# Nanobody mutations against a Paenibacillus Hpt domain protein

The target was an Hpt domain-containing protein from an unclassified Paenibacillus, possibly a single domain of it. Its site was a mostly helical surface mixing hydrophobic side chains with histidines and charged residues.

Target sequence: MSEQDHERMQRILSKTKELFLRDAHSRTDVLLTAIALWEQKEVRHQELVDRVYAFAHSLKGLAYTVGCYEVHHLSEQIDSYSIQHSGAWTELSVNELMAQVHELLAELEREWRKAGLVAEGTA

Starting nanobody: DVQLQESGGGLVQAGGSLRLSCAASGSISSLLFIGWWRQAPGKEREFVARIFGRDDKDLADSVKGRFTISIDSAENTLALQMNRLKPEDTAVYYCFAYRGRSYWGQGTQVTVSS

The two are predicted to dock like this:
Amino acid sequence: MSEQDHERMQRILSKTKELFLRDAHSRTDVLLTAIALWEQKEVRHQELVDRVYAFAHSLKGLAYTVGCYEVHHLSEQIDSYSIQHSGAWTELSVNELMAQVHELLAELEREWRKAGLVAEGTA
Amino acid sequence: DVQLQESGGGLVQAGGSLRLSCAASGSISSLLFIGWWRQAPGKEREFVARIFGRDDKDLADSVKGRFTISIDSAENTLALQMNRLKPEDTAVYYCFAYRGRSYWGQGTQVTVSS
């Protein structure tokens, strides 16, 4: 692989990672709305879980390729947990799922900050 | 923990303007997710506007061109400027932030009379 080919590949991967992170951000609107509604008792457990599954499933396929390994890991966990509990959701199992969702969102925040998509924090 | 407190709601005639503010207990500019939701009587709570990161703003289609969202770092507040208000904008407006969990303000009532 030539030096030019290596540099070209790095630019492609960097651009792909940026697009991945921006796409994940845009998808959080639906997820955060579902979380808010569920917390207010406006929707059932299954409606929240469907949104969580869709979100996690959308991330896991590309996260590893773009180097977001912890995002990939957490997305896989959520995807698997959702399948395991399909049709049997309780307040306990939904809360366990949500703990994993909170970890995924925290990891995405870390990635967004590294990519310069979020302010570092100000005094 | 993040504490949020809304202000600026009230009664206004259609076509008028209101400016909502949300004061936060922590550095508001360091929050990844902060925005406004609203809930009209008998309806589900719906997204209005948010700021993601430094300058990435998103607004619901129903308010684009009429509402503006901003952060005042000096006052540590999130603002929603609402122009050309319509009766269908009548709702309780909630400030929302996410950091490890969801945080909601108490809500402020906006009523737009025809």

All structures and binding effects here were computed, so experiments might show something different. Numbering is sequential along each chain rather than by an antibody scheme, and all mutations were in the binder.

## Ser27→Gln + Leu31→Trp + Leu32→Lys + Arg50→Ser

This candidate's predicted affinity sank below that of the starting design. Binder Leu32 in CDR1 had rested against target Glu109 and Trp112, and binder Arg50 in CDR2 had hydrogen-bonded to target His25, while the other two positions only grazed the surface. No reliable pose emerged, and no single mutation could be blamed.

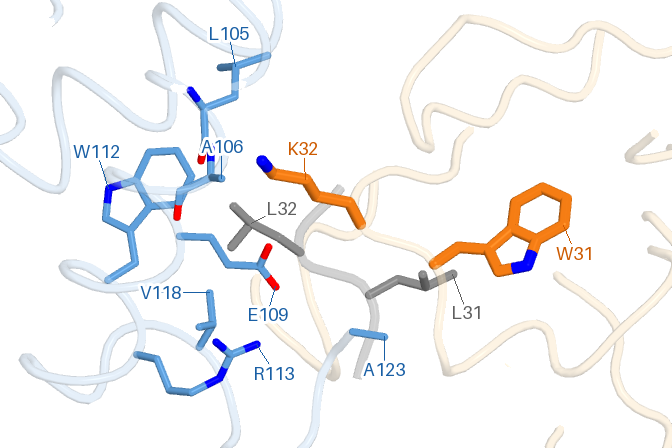
Leu32→Lys and Leu31→Trp near target Glu109, Trp112 and Arg113, with old side chains gray, new ones orange and target residues blue. Dashes in these pictures mark polar contacts in a single prediction; the discussion ignores those that don't recur across predictions.

## Phe33→Trp + Phe52→Leu + Arg54→Gly + Gly100→Arg

With these mutations, binding was expected to increase, and the candidate became the current lead. In CDR1, Trp33 kept contact with target Leu32 and added a hydrogen bond to target Asp29, which a phenylalanine ring cannot donate. The smaller Leu52 retained only target His25, Gly54 made no steady contact, and Arg100 in CDR3 formed a backbone hydrogen bond to target His102. The pose shifted, bringing framework Trp37 onto target Ala36 and Leu37, and the gain could be credited only to the whole set.

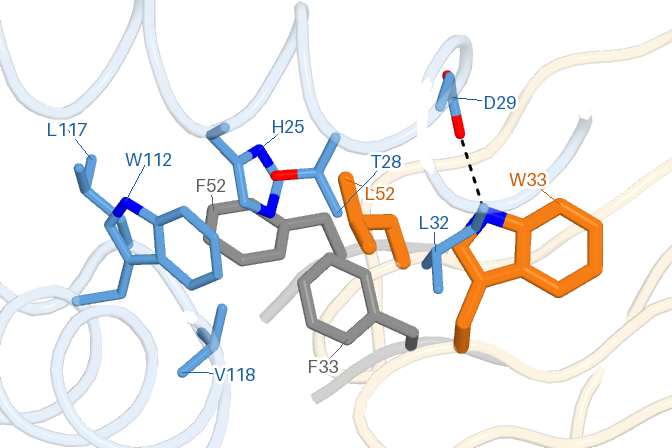
Phe33→Trp and Phe52→Leu with target His25, Asp29, Leu32 and Trp112.

## Ser27→Tyr + Ser30→Asn + Gly53→Leu + Tyr98→Phe

This complex was predicted to form far less readily than the current lead's. Binder Ser27, Gly53 and Tyr98 had hydrogen-bonded to target Thr122, Ala119 and His102, respectively. All three bonds were at risk, but the candidate could not be placed well enough to tell which mattered.

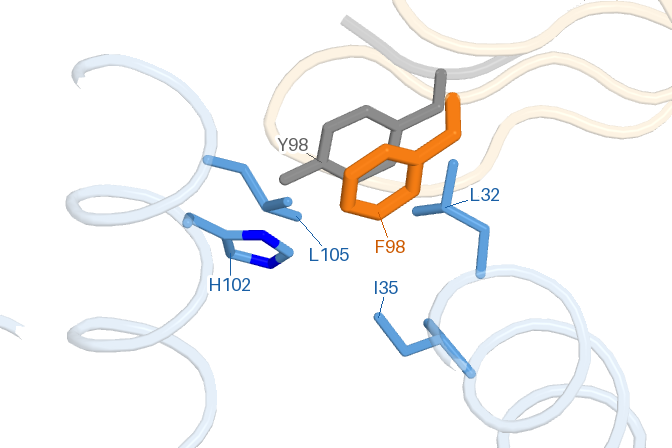
Tyr98→Phe with target Leu32, His102 and Leu105.

## Ser29→Tyr

The substitution reduced modelled affinity. Serine in CDR1 had only brushed the target's tail around Ala119 to Thr122, and tyrosine made similarly faint contacts. These did not explain the decline.

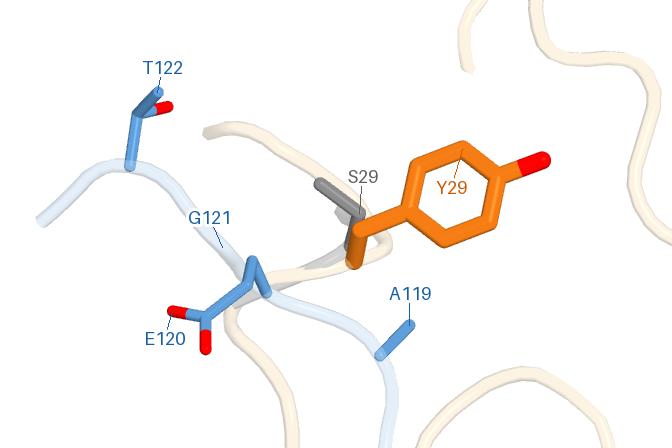
Ser29→Tyr beside target Ala119 to Thr122.

## Arg50→Tyr + Phe96→Asn + Tyr98→Gln + Ser102→Asn

The predicted consequence was greatly weakened binding, with no dependable pose. In the current lead, Arg50 formed a salt bridge with target Asp29, and Ser102 hydrogen-bonded to target Glu39. Binder Phe96 and Tyr98 covered target Ala36, Leu32 and Leu105. Removing a charge and two CDR3 rings together probably took away too much support.

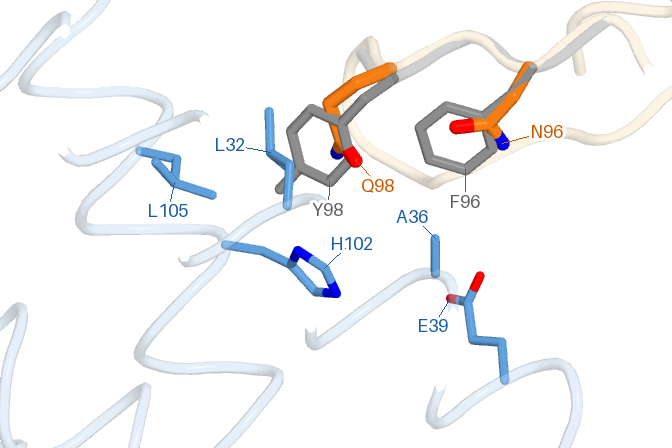
Tyr98→Gln and Phe96→Asn, laid onto the earlier pose, with target Leu32, Ala36 and His102.

## Tyr98→Phe

Computed affinity fell far below that of the current lead. Binder Tyr98 had lain against target Leu32, His102 and Leu105 while hydrogen-bonding to the histidine. Phenylalanine lacks only the hydroxyl, yet it gave no convincing pose, suggesting that this bond helped anchor CDR3.

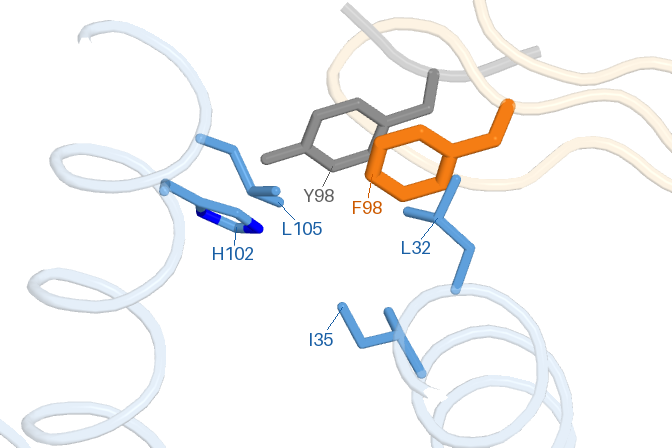
Tyr98→Phe among target Leu32, Ile35, His102 and Leu105.

## Gly53→Val

With valine here, binding was expected to decrease sharply. Gly53 in CDR2 had shared a backbone-to-backbone hydrogen bond with target Ala119. A branched side chain may have disturbed that arrangement in this design, although no trustworthy pose was available to confirm it.

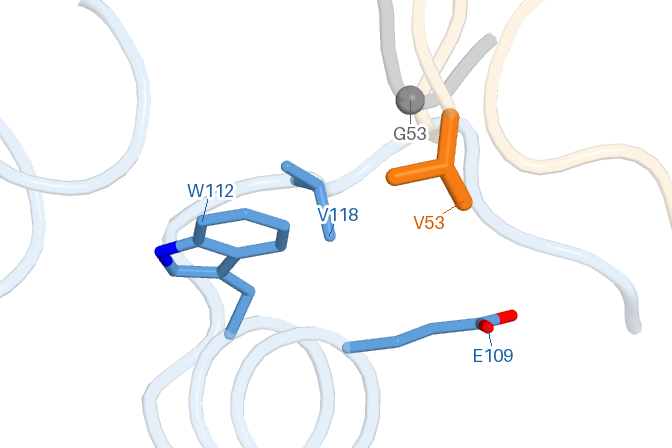
Gly53→Val with target Glu109, Trp112 and Val118.

## Ser29→Glu + Gly53→Leu

With this pair, the complex was predicted to form much less readily, and its geometry was uncertain. Both positions had faced the target's tail. Leucine may have disrupted the backbone bond to target Ala119, or glutamate may have repelled target Glu120.

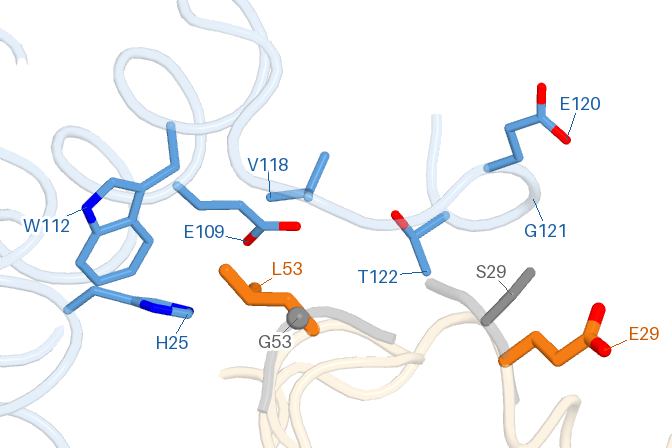
Gly53→Leu and Ser29→Glu with target Trp112, Val118 and Glu120.

## Gly53→Val + Asp58→Lys

These substitutions enhanced predicted affinity, and both were carried forward. Asp58 in CDR2 had sat close to the like-charged target Asp29, whereas Lys58 formed a salt bridge with it. Binder Val53 exchanged glycine's bond to target Ala119 for a backbone hydrogen bond to target His25 and nestled against target Trp112 and Val118.

Since valine alone had fared badly, the charge reversal made the difference between those two candidates, probably by turning repulsion into attraction. Lys58 was never tried without valine.

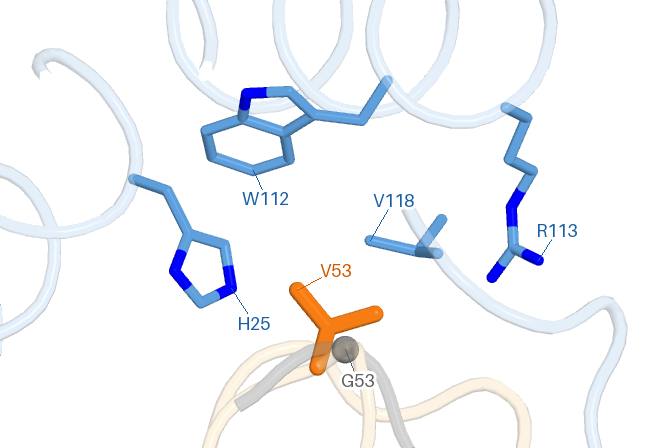
Gly53→Val with target His25, Trp112 and Val118.

## Tyr98→Asp

The computed consequence was much weaker binding than in the new lead. Aspartate still hydrogen-bonded to target His102 but no longer reached target Leu105. Binder Leu32 and Val53 also lost target Trp112 and Val118, respectively. Together with the phenylalanine result, this suggested that position 98 needed both the ring and its hydroxyl.

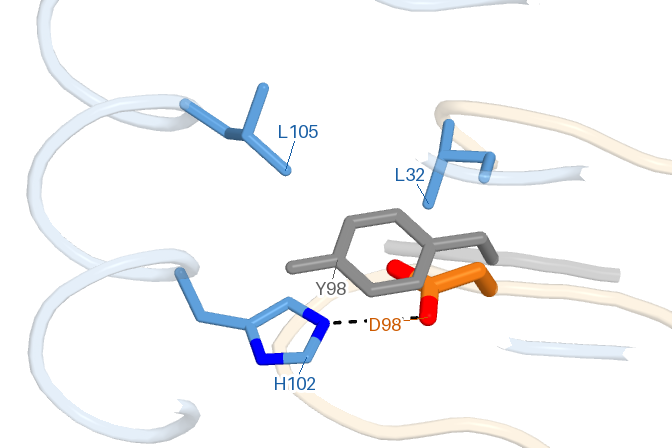
Tyr98→Asp with target Leu32, His102 and Leu105.

## Arg50→Met

Predicted affinity dropped far below that of the current lead. Methionine touched target Asp29 but could not replace arginine's salt bridge, and framework Trp104 lost its hydrogen bond to target Glu39. A long side chain without the charge was apparently insufficient.

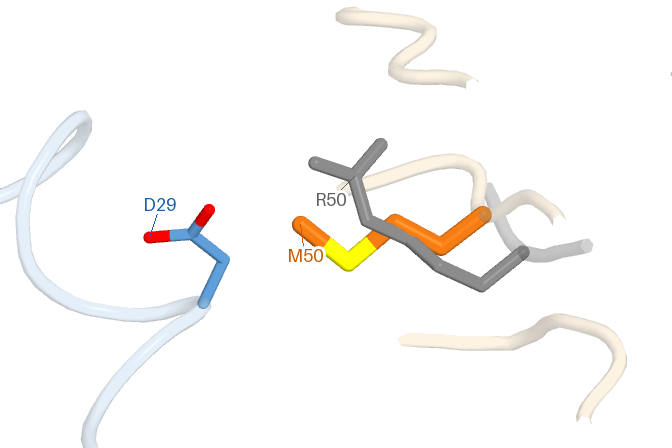
Arg50→Met beside target Asp29.

## Arg50→Lys + Leu52→Lys + Asp56→Ser + Phe96→Tyr

Once these mutations were made, binding was expected to decrease greatly. Both lysines formed salt bridges with target Asp29, and Tyr96 stayed on target Ala36. However, Ser56 lost aspartate's contact with target His25, and binder Leu32 and Val53 came away from target Leu105 and Trp112. The extra charge pairing may not have repaid the lost packing.

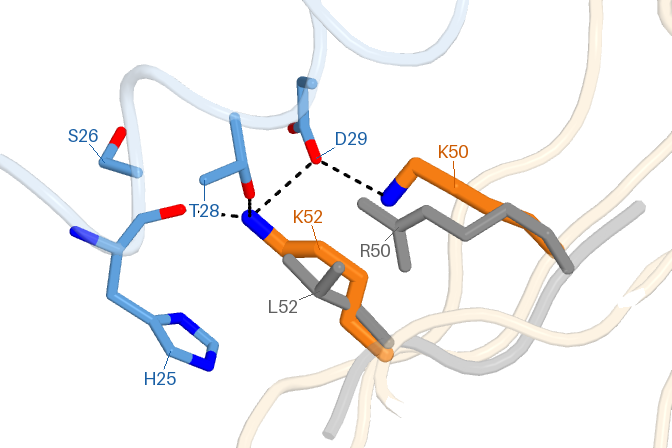
Leu52→Lys and Arg50→Lys with target His25, Thr28 and Asp29.

## Ser29→Asp + Val53→Gly + Tyr98→Phe + Arg100→Gly

The modelled complex formed far less readily. Phe98 kept its packing but lacked the hydrogen bond to target His102, and Gly53 gave up valine's hold on target Trp112 and Val118. The backbone bond at binder position 100 moved from target His102 to Glu109, while binder Asp29 remained peripheral. The loss agreed with the earlier Tyr98→Phe result, though the other mutations could have contributed.

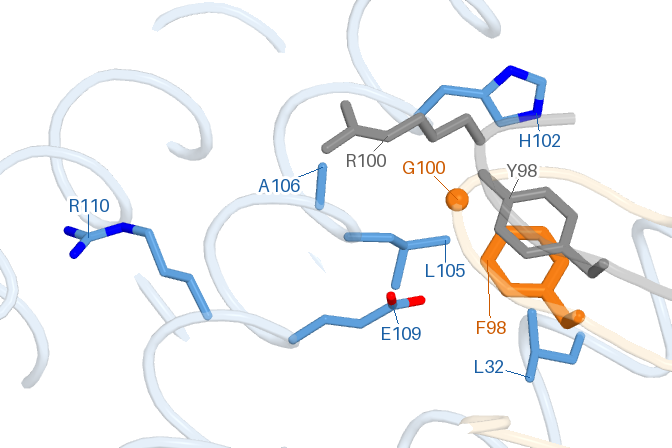
Tyr98→Phe and Arg100→Gly with target His102, Leu105 and Glu109.

## Trp33→Tyr

This substitution enhanced computed affinity and became part of the current lead. Tyrosine stayed against target Leu32 but lost tryptophan's hydrogen bond to target Asp29. The contacts did not explain the gain, although the bond may have been dispensable with binder Arg50 and Lys58 already pairing that aspartate.

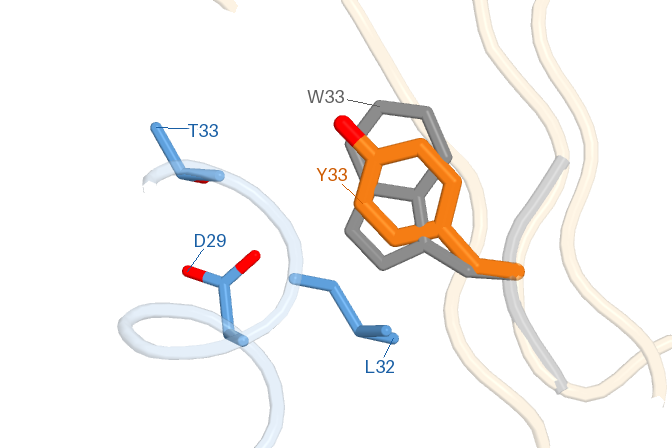
Trp33→Tyr with target Asp29, Leu32 and Thr33.

## Leu52→Arg

The predicted consequence was greatly weakened binding. Leucine had fitted against target His25 and Asp29. Arginine added hydrogen bonds to target His25 and Thr28 but left the aspartate, and binder Asp56 lost contact with the histidine. Another long cation near binder Arg50 and Lys58 may have been costly, as the earlier candidate with Lys52 also suggested.

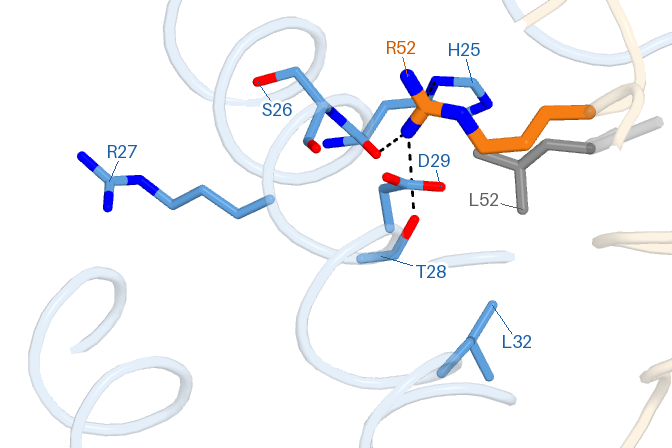
Leu52→Arg with target His25, Thr28 and Asp29.

## Arg50→Gly + Tyr98→Asp

This candidate's modelled affinity sank far below that of the current lead, and no reliable pose was found. It removed both arginine's salt bridge to target Asp29 and the ring beside target His102 and Leu105, features whose separate removal had already been unfavorable.

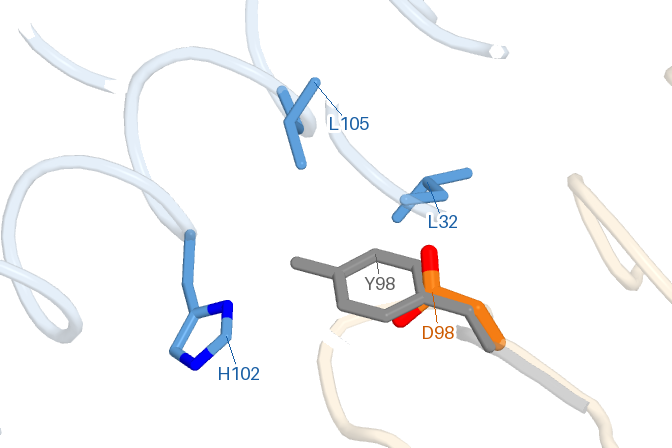
Tyr98→Asp, laid onto the earlier pose, with target Leu32, His102 and Leu105.

## The final design and what the predictions favored

The best design was the Trp33→Tyr candidate, predicted to bind far better than the start, with a confidently modelled interface. Relative to the start, it carried Phe33→Tyr + Phe52→Leu + Gly53→Val + Arg54→Gly + Asp58→Lys + Gly100→Arg.

Final sequence: DVQLQESGGGLVQAGGSLRLSCAASGSISSLLYIGWWRQAPGKEREFVARILVGDDKKLADSVKGRFTISIDSAENTLALQMNRLKPEDTAVYYCFAYRRRSYWGQGTQVTVSS

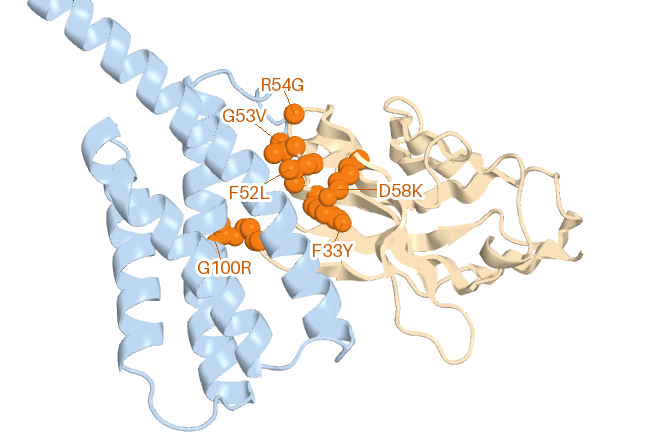
The final complex, with the target pale blue, the binder pale orange and side chains that differ from the start as orange spheres.

The predictions favored tyrosine at binder position 98, with its ring on target Leu32 and Leu105 and a hydrogen bond to target His102. They also favored positive charges at binder positions 50 and 58, facing target Asp29. Packing came from binder Tyr33 on target Leu32, binder Leu52 on target His25, and binder Leu32 and Val53 on target Trp112. Framework Trp37 and Trp104 joined binder Phe96 around target Ala36.

They disfavored removing Tyr98's ring or hydroxyl, neutralizing Arg50, placing a long cation at binder position 52 or tyrosine at 29, and enlarging Gly53 without the accompanying Lys58.